Engineer: Which surface of the target does this minibinder cover?

Analyst: It covers an exposed strand edge and the neighbouring helices and loops of orchid acyl-coenzyme A thioesterase 13.

Engineer: The target sequence is: MERPQNSHTPPTSELPTAGTSVKRDAAARKWIEGILAKSPAAGSLDSWKGDLFDSTSLSGLRINFIGGGRALCSYRVHASVADEEGNLHLGAISTLIDDIGAAAIMSVVGEIKISVDFSISFFSQAKIGDEVEIEAKIVERRARLTMVAVELRHVGTNRLVATSRQWMSFSRALHQSNM

The 76-residue starting binder is: DVIELTLTSEELKLVIEYAGKIAPKSTEAKHFARHAKKLLSRSKDITYTIRFPAGSKKAKKLLKEMKKYIKKKKKK

A model of the two together, with the target as the first chain:
Amino acid sequence: MERPQNSHTPPTSELPTAGTSVKRDAAARKWIEGILAKSPAAGSLDSWKGDLFDSTSLSGLRINFIGGGRALCSYRVHASVADEEGNLHLGAISTLIDDIGAAAIMSVVGEIKISVDFSISFFSQAKIGDEVEIEAKIVERRARLTMVAVELRHVGTNRLVATSRQWMSFSRALHQSNM
Amino acid sequence: DVIELTLTSEELKLVIEYAGKIAPKSTEAKHFARHAKKLLSRSKDITYTIRFPAGSKKAKKLLKEMKKYIKKKKKK
């Protein structure tokens, strides 16, 4: 089934309209905001559901910009995502990176697909009370694959906390230009 | 030395098992297991790589223990 088709490649024969681009940006923002709005009451360690756990990990995230294959967010490390030494859990960093990277991809392709490759490198730690900046950018698109690169940096020192690369594929090829 | 784990989808399932059976009190392991479940829920065949440069003793220990567990399970 095809929805309002927007071609995003040739300049003359297809044309992502401004309205289509705005719809994808809004959908990506709404997706992240939906995670943030979910109840923390089920955010205990016994909750393995992705939506609830993501909500705990993303709690306190502020969206500065999402659009055009980019996402820029600020995040303050809070106690519920830190270990006993006050360090932000590496798995929580991974979740933040994955979700914000997904939002960047959504702003261009309209939906999240299958991950094919995910890599993450951890360079330093972030402590409770620290502010980190998370920037995701689409850096490559080839056929059905899209790669997003994500950096997480400590705001005060500009130290690199983590970097990531993820290749994702469209699972619904039947509406590649759809929202 | 840098610690590196490169895992297949089957090995990623072992991360979840490790968190539930071997290190049920490790919040860090639970966070990794949760992300692993998220990836597996949308991926049939994924390569997952974690690199951790030297510096954090606690996280480094966890990653080493997970890596050892995965190797042990694969021998069978």
């Amino acid at each position: 089934m095809e929805r309002p088709q927007n071609s995003h490649t040739p300049p003359t024969s297809e044309l992502p309209t401004a309205g289509t681009s705005v719809k994808r940006d809004a959908a990506a923002r709404k997706w992240i905001e939906g995670i943030l709005a979910k109840s923390p009451a089920a955010g205990s360690l016994d909750s393995w559901k992705g939506d609830l756990f993501d909500s705990t990990s993303l709690s306190g995230l502020r969206i500065n910009f999402i659009g055009g294959g980019r996402a820029l967010c600020s995040y303050r490390v809070h106690a519920s995502v830190a270990d006993e030494e006050g360090n932000l859990h590496l798995g929580a960093i991974s979740t933040l990176i994955d979700d914000i990277g997904a939002a960047a991809i959504m702003s261009v392709v309209g939906e999240i697909k299958i991950s094919v490759d995910f890599s993450i490198s951890f360079f330093s730690q972030a402590k409770i009370g620290d502010e980190v900046e998370i920037e995701a950018k689409i850096v490559e698109r080839r056929a059905r694959l899209t790669m997003v690169a994500v950096e997480l940096r400590h705001v005060g020192t500009n130290r690199l906390v983590a970097t990531s690369r993820q290749w994702m594929s469209f699972s619904r090829a039947l509406h590649q230009s759809n929202m | 030395d840098v610690i590196e784990l490169t895992l297949t989808s089957e090995e990623l399932k072992l991360v979840i098992e490790y968190a539930g059976k071997i290190a049920p009190k490790s919040t860090e392991a639970k966070h990794f297991a949760r992300h692993a479940k998220k990836l597996l829920s949308r991926s049939k065949d994924i390569t997952y790589t974690i690199r951790f440069p030297a510096g954090s003793k606690k996280a480094k220990k966890l990653l080493k223990e997970m890596k050892k567990y995965i190797k042990k399970k694969k021998k069978k």

Analyst: All structures and binding effects here are computed estimates awaiting experimental confirmation.

Engineer: In the binder's second helix, E28 hydrogen-bonds to target H89 and the nearby backbone, while R42 salt-bridges target D98. How would E28R/R42P change the interaction?

Analyst: It would weaken it greatly, the prediction says. No reliable bound arrangement emerges. Charge reversal and a helix-breaking proline are both plausible causes, but neither is isolated.

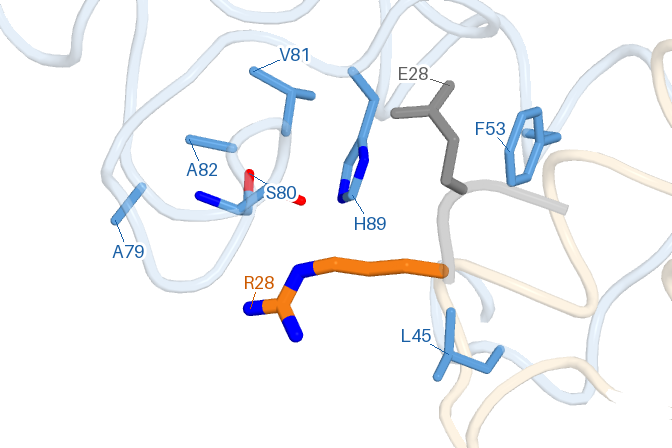
E28R overlaid on the earlier pose near target H89, with the old side chain gray, the new orange and target residues blue. Dashes in these pictures mark polar contacts in a single prediction; some don't hold up in repeat predictions, and the text doesn't count them.

Engineer: Binder F32, in that helix, rests against target L90. Does F32N strengthen, weaken or preserve binding?

Analyst: Weakens, by this estimate. Asparagine hydrogen-bonds to the target's G91 backbone, which probably cannot repay the lost hydrophobic contact.

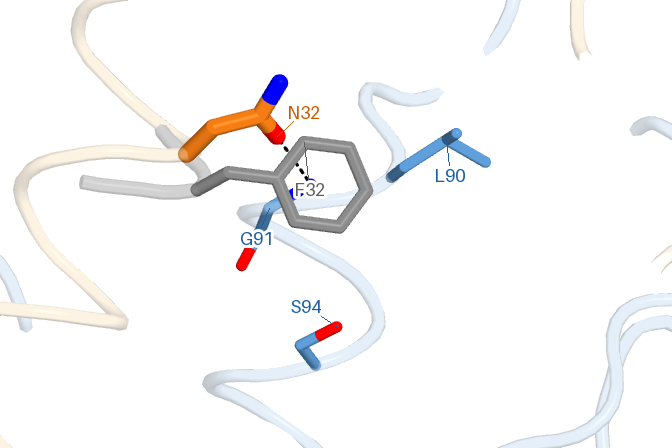
F32N beside target L90 and G91.

Engineer: Will the target be bound less tightly if F32S replaces that ring instead?

Analyst: Yes, less tightly, as modelled. Serine only grazes target L90 and G91, again suggesting a need for nonpolar bulk.

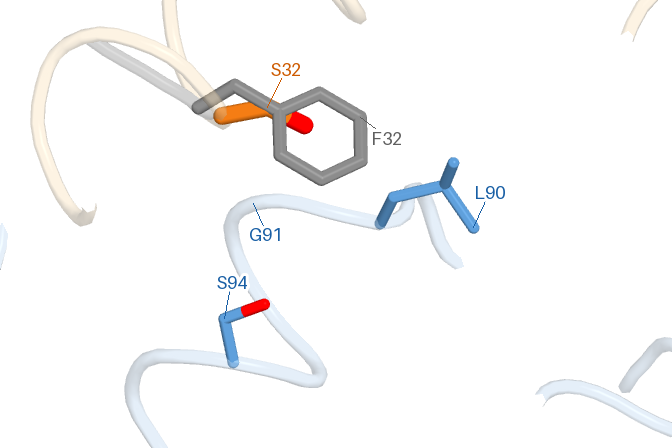
F32S beside target L90 and G91.

Engineer: Binder loop residue S56 brushes target Q125, and third-helix A59 touches target L90. With S56L/A59K, is binding tightened or loosened?

Analyst: Tightened, by the look of the prediction, making this the running best. Leucine lies against target F122, S124 and Q125; lysine keeps the L90 contact, salt-bridges target D83 and hydrogen-bonds to the target's L88 backbone. Either substitution could be responsible.

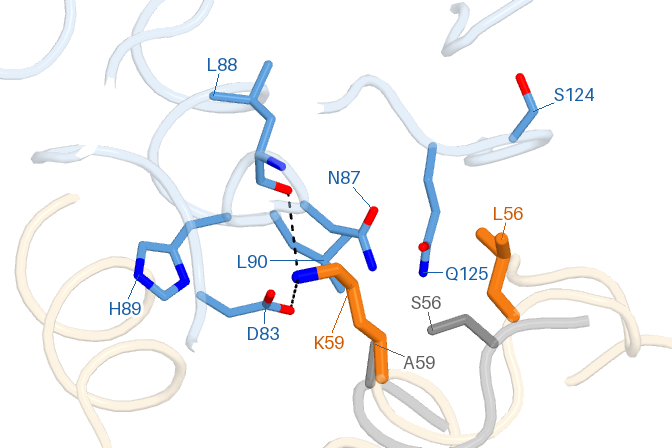
S56L/A59K among target D83, L90, S124 and Q125.

Engineer: The binder's second-helix K38 pairs with target D54, D98 and D99. What would K38H do?

Analyst: It would sharply weaken predicted binding. Histidine keeps just a hydrogen bond to target D99. Shorter and mostly neutral, it probably cannot satisfy this acidic cluster.

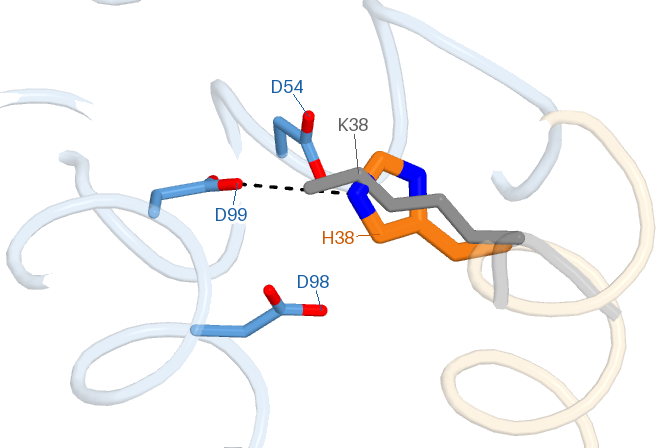
K38H facing target D54, D98 and D99.

Engineer: Binder T27, earlier in that helix, hydrogen-bonds to target H89. What is your estimate for T27S?

Analyst: Binding is preserved, by this estimate. Serine's hydroxyl makes the same bond, so the methyl seems dispensable. The running best keeps threonine.

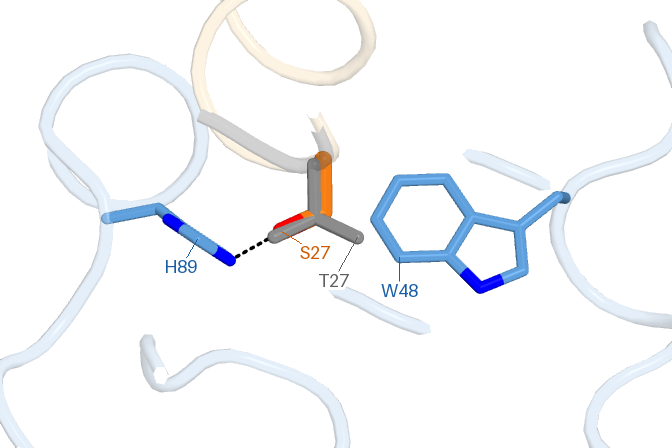
T27S near target W48 and H89.

Engineer: Binder R42 salt-bridges target D98 and hydrogen-bonds to target S115 and Q166. Is binding less tight after R42D?

Analyst: Yes, far less tight, as computed. Aspartate touches target I114 but loses those bonds, and its negative charge likely suits this acidic neighbourhood poorly.

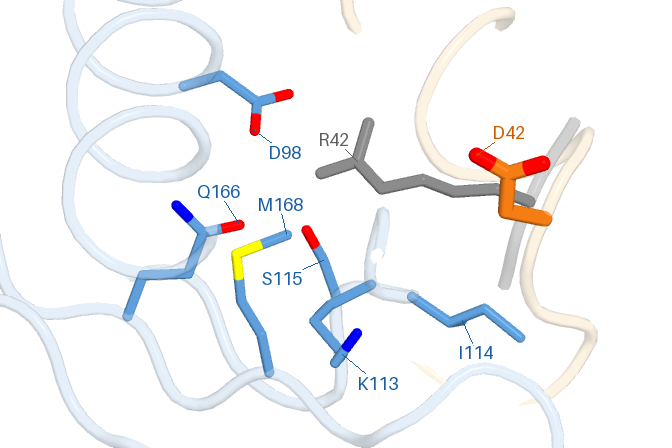
R42D near target D98, I114, S115 and Q166.

Engineer: The binder's third-helix K58 salt-bridges target E85. Does K58R tighten or loosen binding?

Analyst: Seemingly neither, in the prediction. Arginine keeps the bridge, as expected from its matching charge, and is not carried forward.

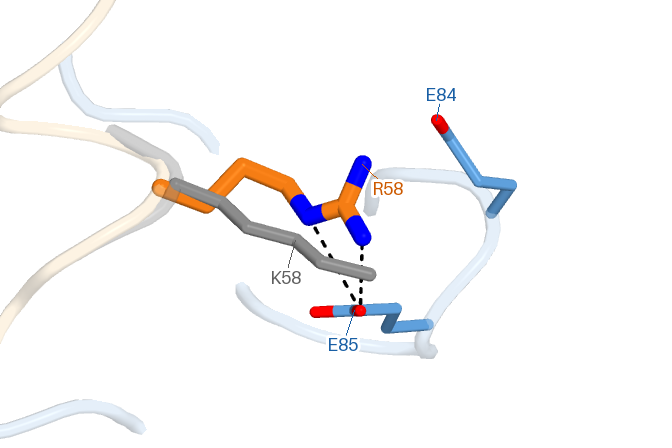
K58R beside target E84 and E85.

Engineer: The binder's second-helix R34 lies against target W48 and F53, and its loop residue S43 hydrogen-bonds to the target's S115 backbone. How would R34Q/S43N change things?

Analyst: They would greatly weaken modelled binding. Asparagine keeps serine's contacts, while glutamine loses target W48. That points toward the lost arginine, though the pair leaves it unproven.

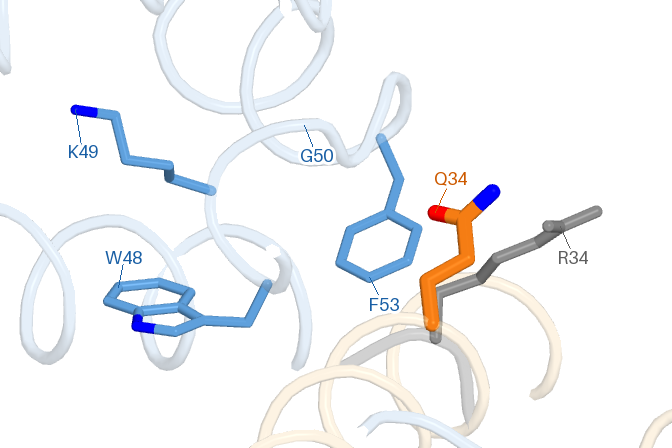
R34Q near target W48 and F53.

Engineer: The binder's third-helix L63 scarcely reaches target L90. Does L63Y strengthen, weaken or preserve binding?

Analyst: Strengthens, by this estimate, and it joins the running best. Tyrosine settles against target L90, plausibly covering it better. Binder Y48 also gains contacts with target S94 and I120.

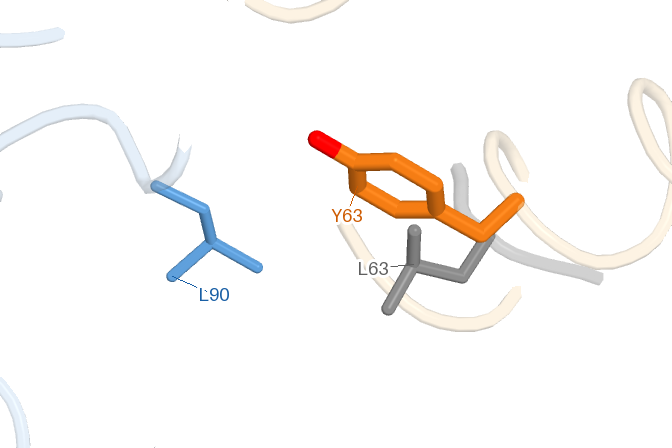
L63Y beside target L90.

Engineer: Binder E28 hydrogen-bonds to target H89 and the L90 backbone, but sits near the target's like-charged D83. Will E28Q leave the target less tightly bound?

Analyst: Yes, by prediction. Glutamine only skims target D83 and H89. The lost hydrogen bonds apparently outweigh any relief from repulsion.

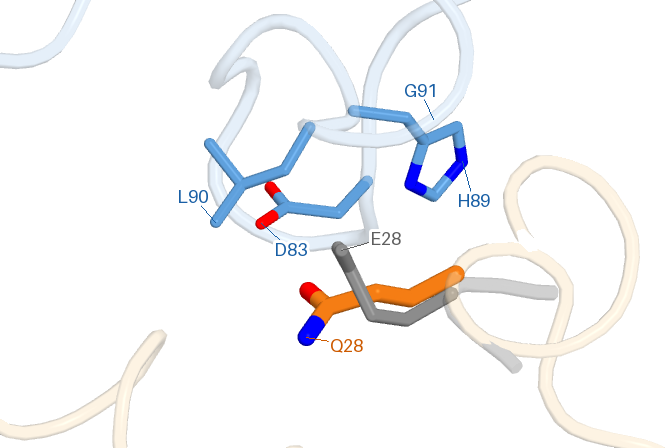
E28Q near target D83, H89 and L90.

Engineer: Binder T27 bonds to target H89, and binder K59 contacts target D83 and L90. With T27Q/K59Q, is binding tightened or loosened?

Analyst: Neither, as modelled, so the running best stands. The hydrogen bond and salt bridge disappear, but the L90 contact stays. A new bridge from binder R34 to target D54 may compensate.

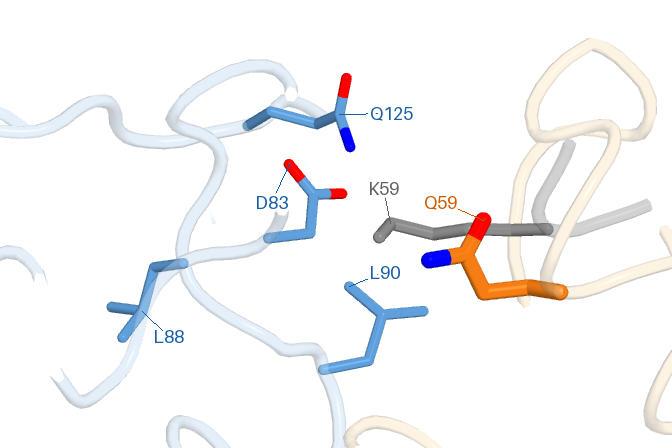
K59Q near target D83 and L90.

Engineer: Binder S43 holds the target's S115 backbone. How would S43D change the interaction?

Analyst: It likely wouldn't, by prediction, and serine stays. Aspartate keeps that bond and adds contact with target I114. This tolerance fits the suspicion that R34Q drove the earlier loss.

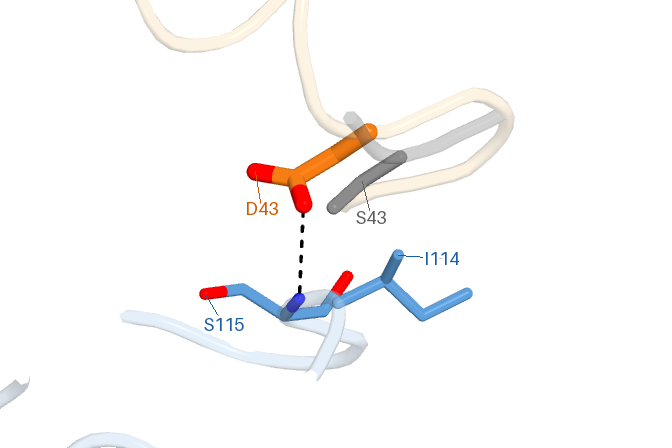
S43D beside target I114 and S115.

Engineer: Binder K58 pairs with target E85. What is your estimate for K58Q?

Analyst: It preserves binding, by this estimate, and is not kept. Glutamine hardly reaches target E85 or Q125, so the bridge seems to matter little.

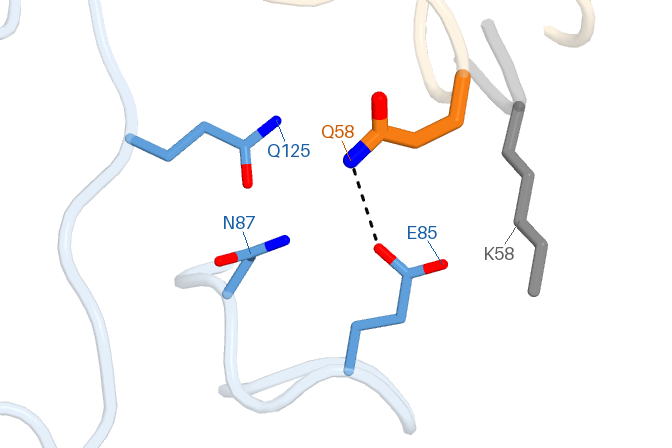
K58Q near target E85 and Q125.

Engineer: Binder F32 now just grazes target G91, and binder loop residue P53 touches target F123. Is binding less tight after F32M/P53A?

Analyst: No, about equally tight in the model, and neither is adopted. Methionine meets target G91, perhaps supplying the nonpolar bulk that asparagine and serine lack. Alanine keeps the F123 contact and adds a backbone hydrogen bond with target F122.

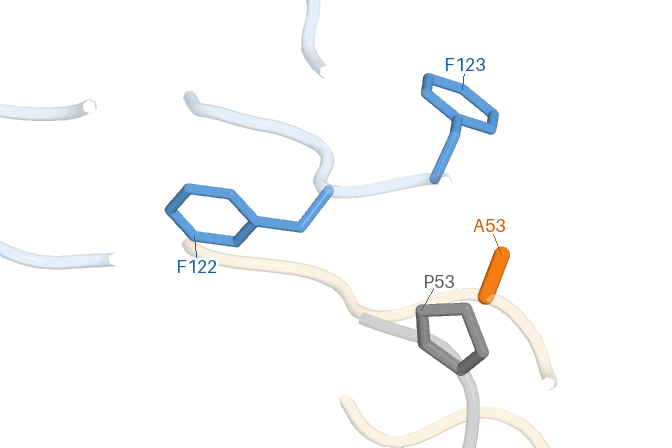
P53A beside target F122 and F123.

Engineer: This round returns to binder T27, hydrogen-bonded to target H89. Does T27I tighten or loosen binding?

Analyst: It loosens it greatly, by the look of the prediction. Isoleucine presses against target W48 and H89 without the bond. Yet the glutamine variant also loses that bond and holds up, so the contacts don't explain this drop.

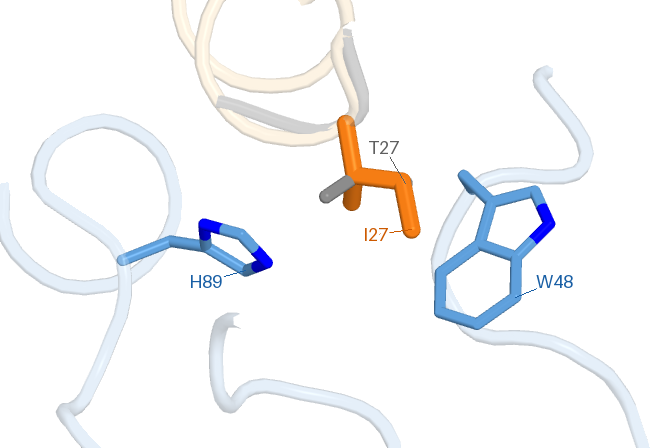
T27I near target W48 and H89.

Engineer: Y48, on the binder's second strand, hydrogen-bonds to target S94 and touches target F118 and I120. How would Y48W change the interaction?

Analyst: It would weaken it severely, as computed. Tryptophan retains only the F118 contact, probably because its larger ring fits poorly beside the paired strands.

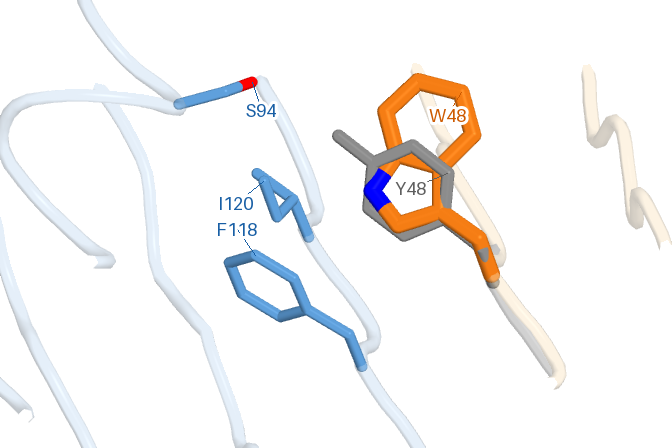
Y48W among target S94, F118 and I120.

Engineer: The binder's second-helix H31 touches target V81, H89 and G91. Does H31W strengthen, weaken or preserve binding?

Analyst: Strengthens, by this estimate, and it is kept. Tryptophan retains those contacts, adds target W48, F53, T56, S57 and A92, and hydrogen-bonds to target H89. It appears to fill a pocket that histidine leaves partly empty.

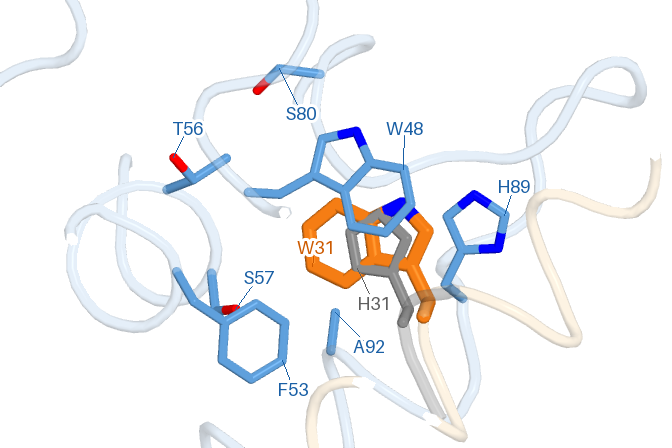
H31W among target W48, F53, T56, S57 and H89.

Engineer: Which design is best overall?

Analyst: The one carrying H31W/S56L/A59K/L63Y, predicted to bind far better than the start: DVIELTLTSEELKLVIEYAGKIAPKSTEAKWFARHAKKLLSRSKDITYTIRFPAGLKKKKKLYKEMKKYIKKKKKK

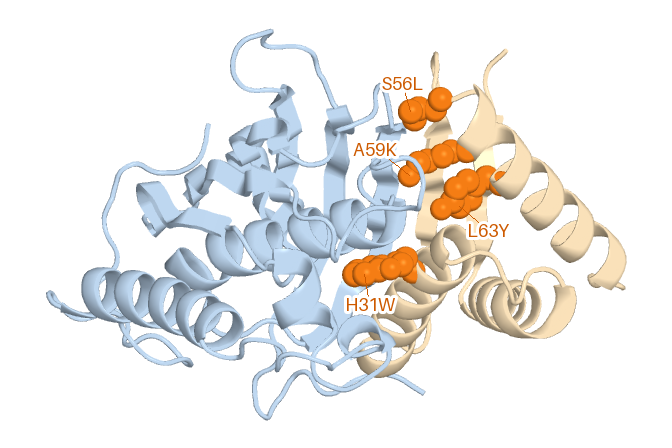
The final complex, target pale blue and binder pale orange, with H31W/S56L/A59K/L63Y as orange spheres.

Engineer: What does this target want from a binder?

Analyst: The predictions favor a binder strand whose T47, T49 and R51 pair backbone to backbone with target V116 through F122, with tyrosine at binder position 48. Alongside it, they favor a helix offering positive K38 and R42 to the target's aspartates, a large aromatic at 31 for the pocket, glutamate at 28, nonpolar bulk at 32 and probably arginine at 34. Tyrosine at binder 63 helps cover target L90, and binder L56 and K59 are favored as a pair.

Binder positions 43 and 58 tolerate the polar substitutions tried singly. The predictions argue against removing the positive charges facing the acidic cluster, and against small polar residues at binder 32, isoleucine at 27 or tryptophan at 48.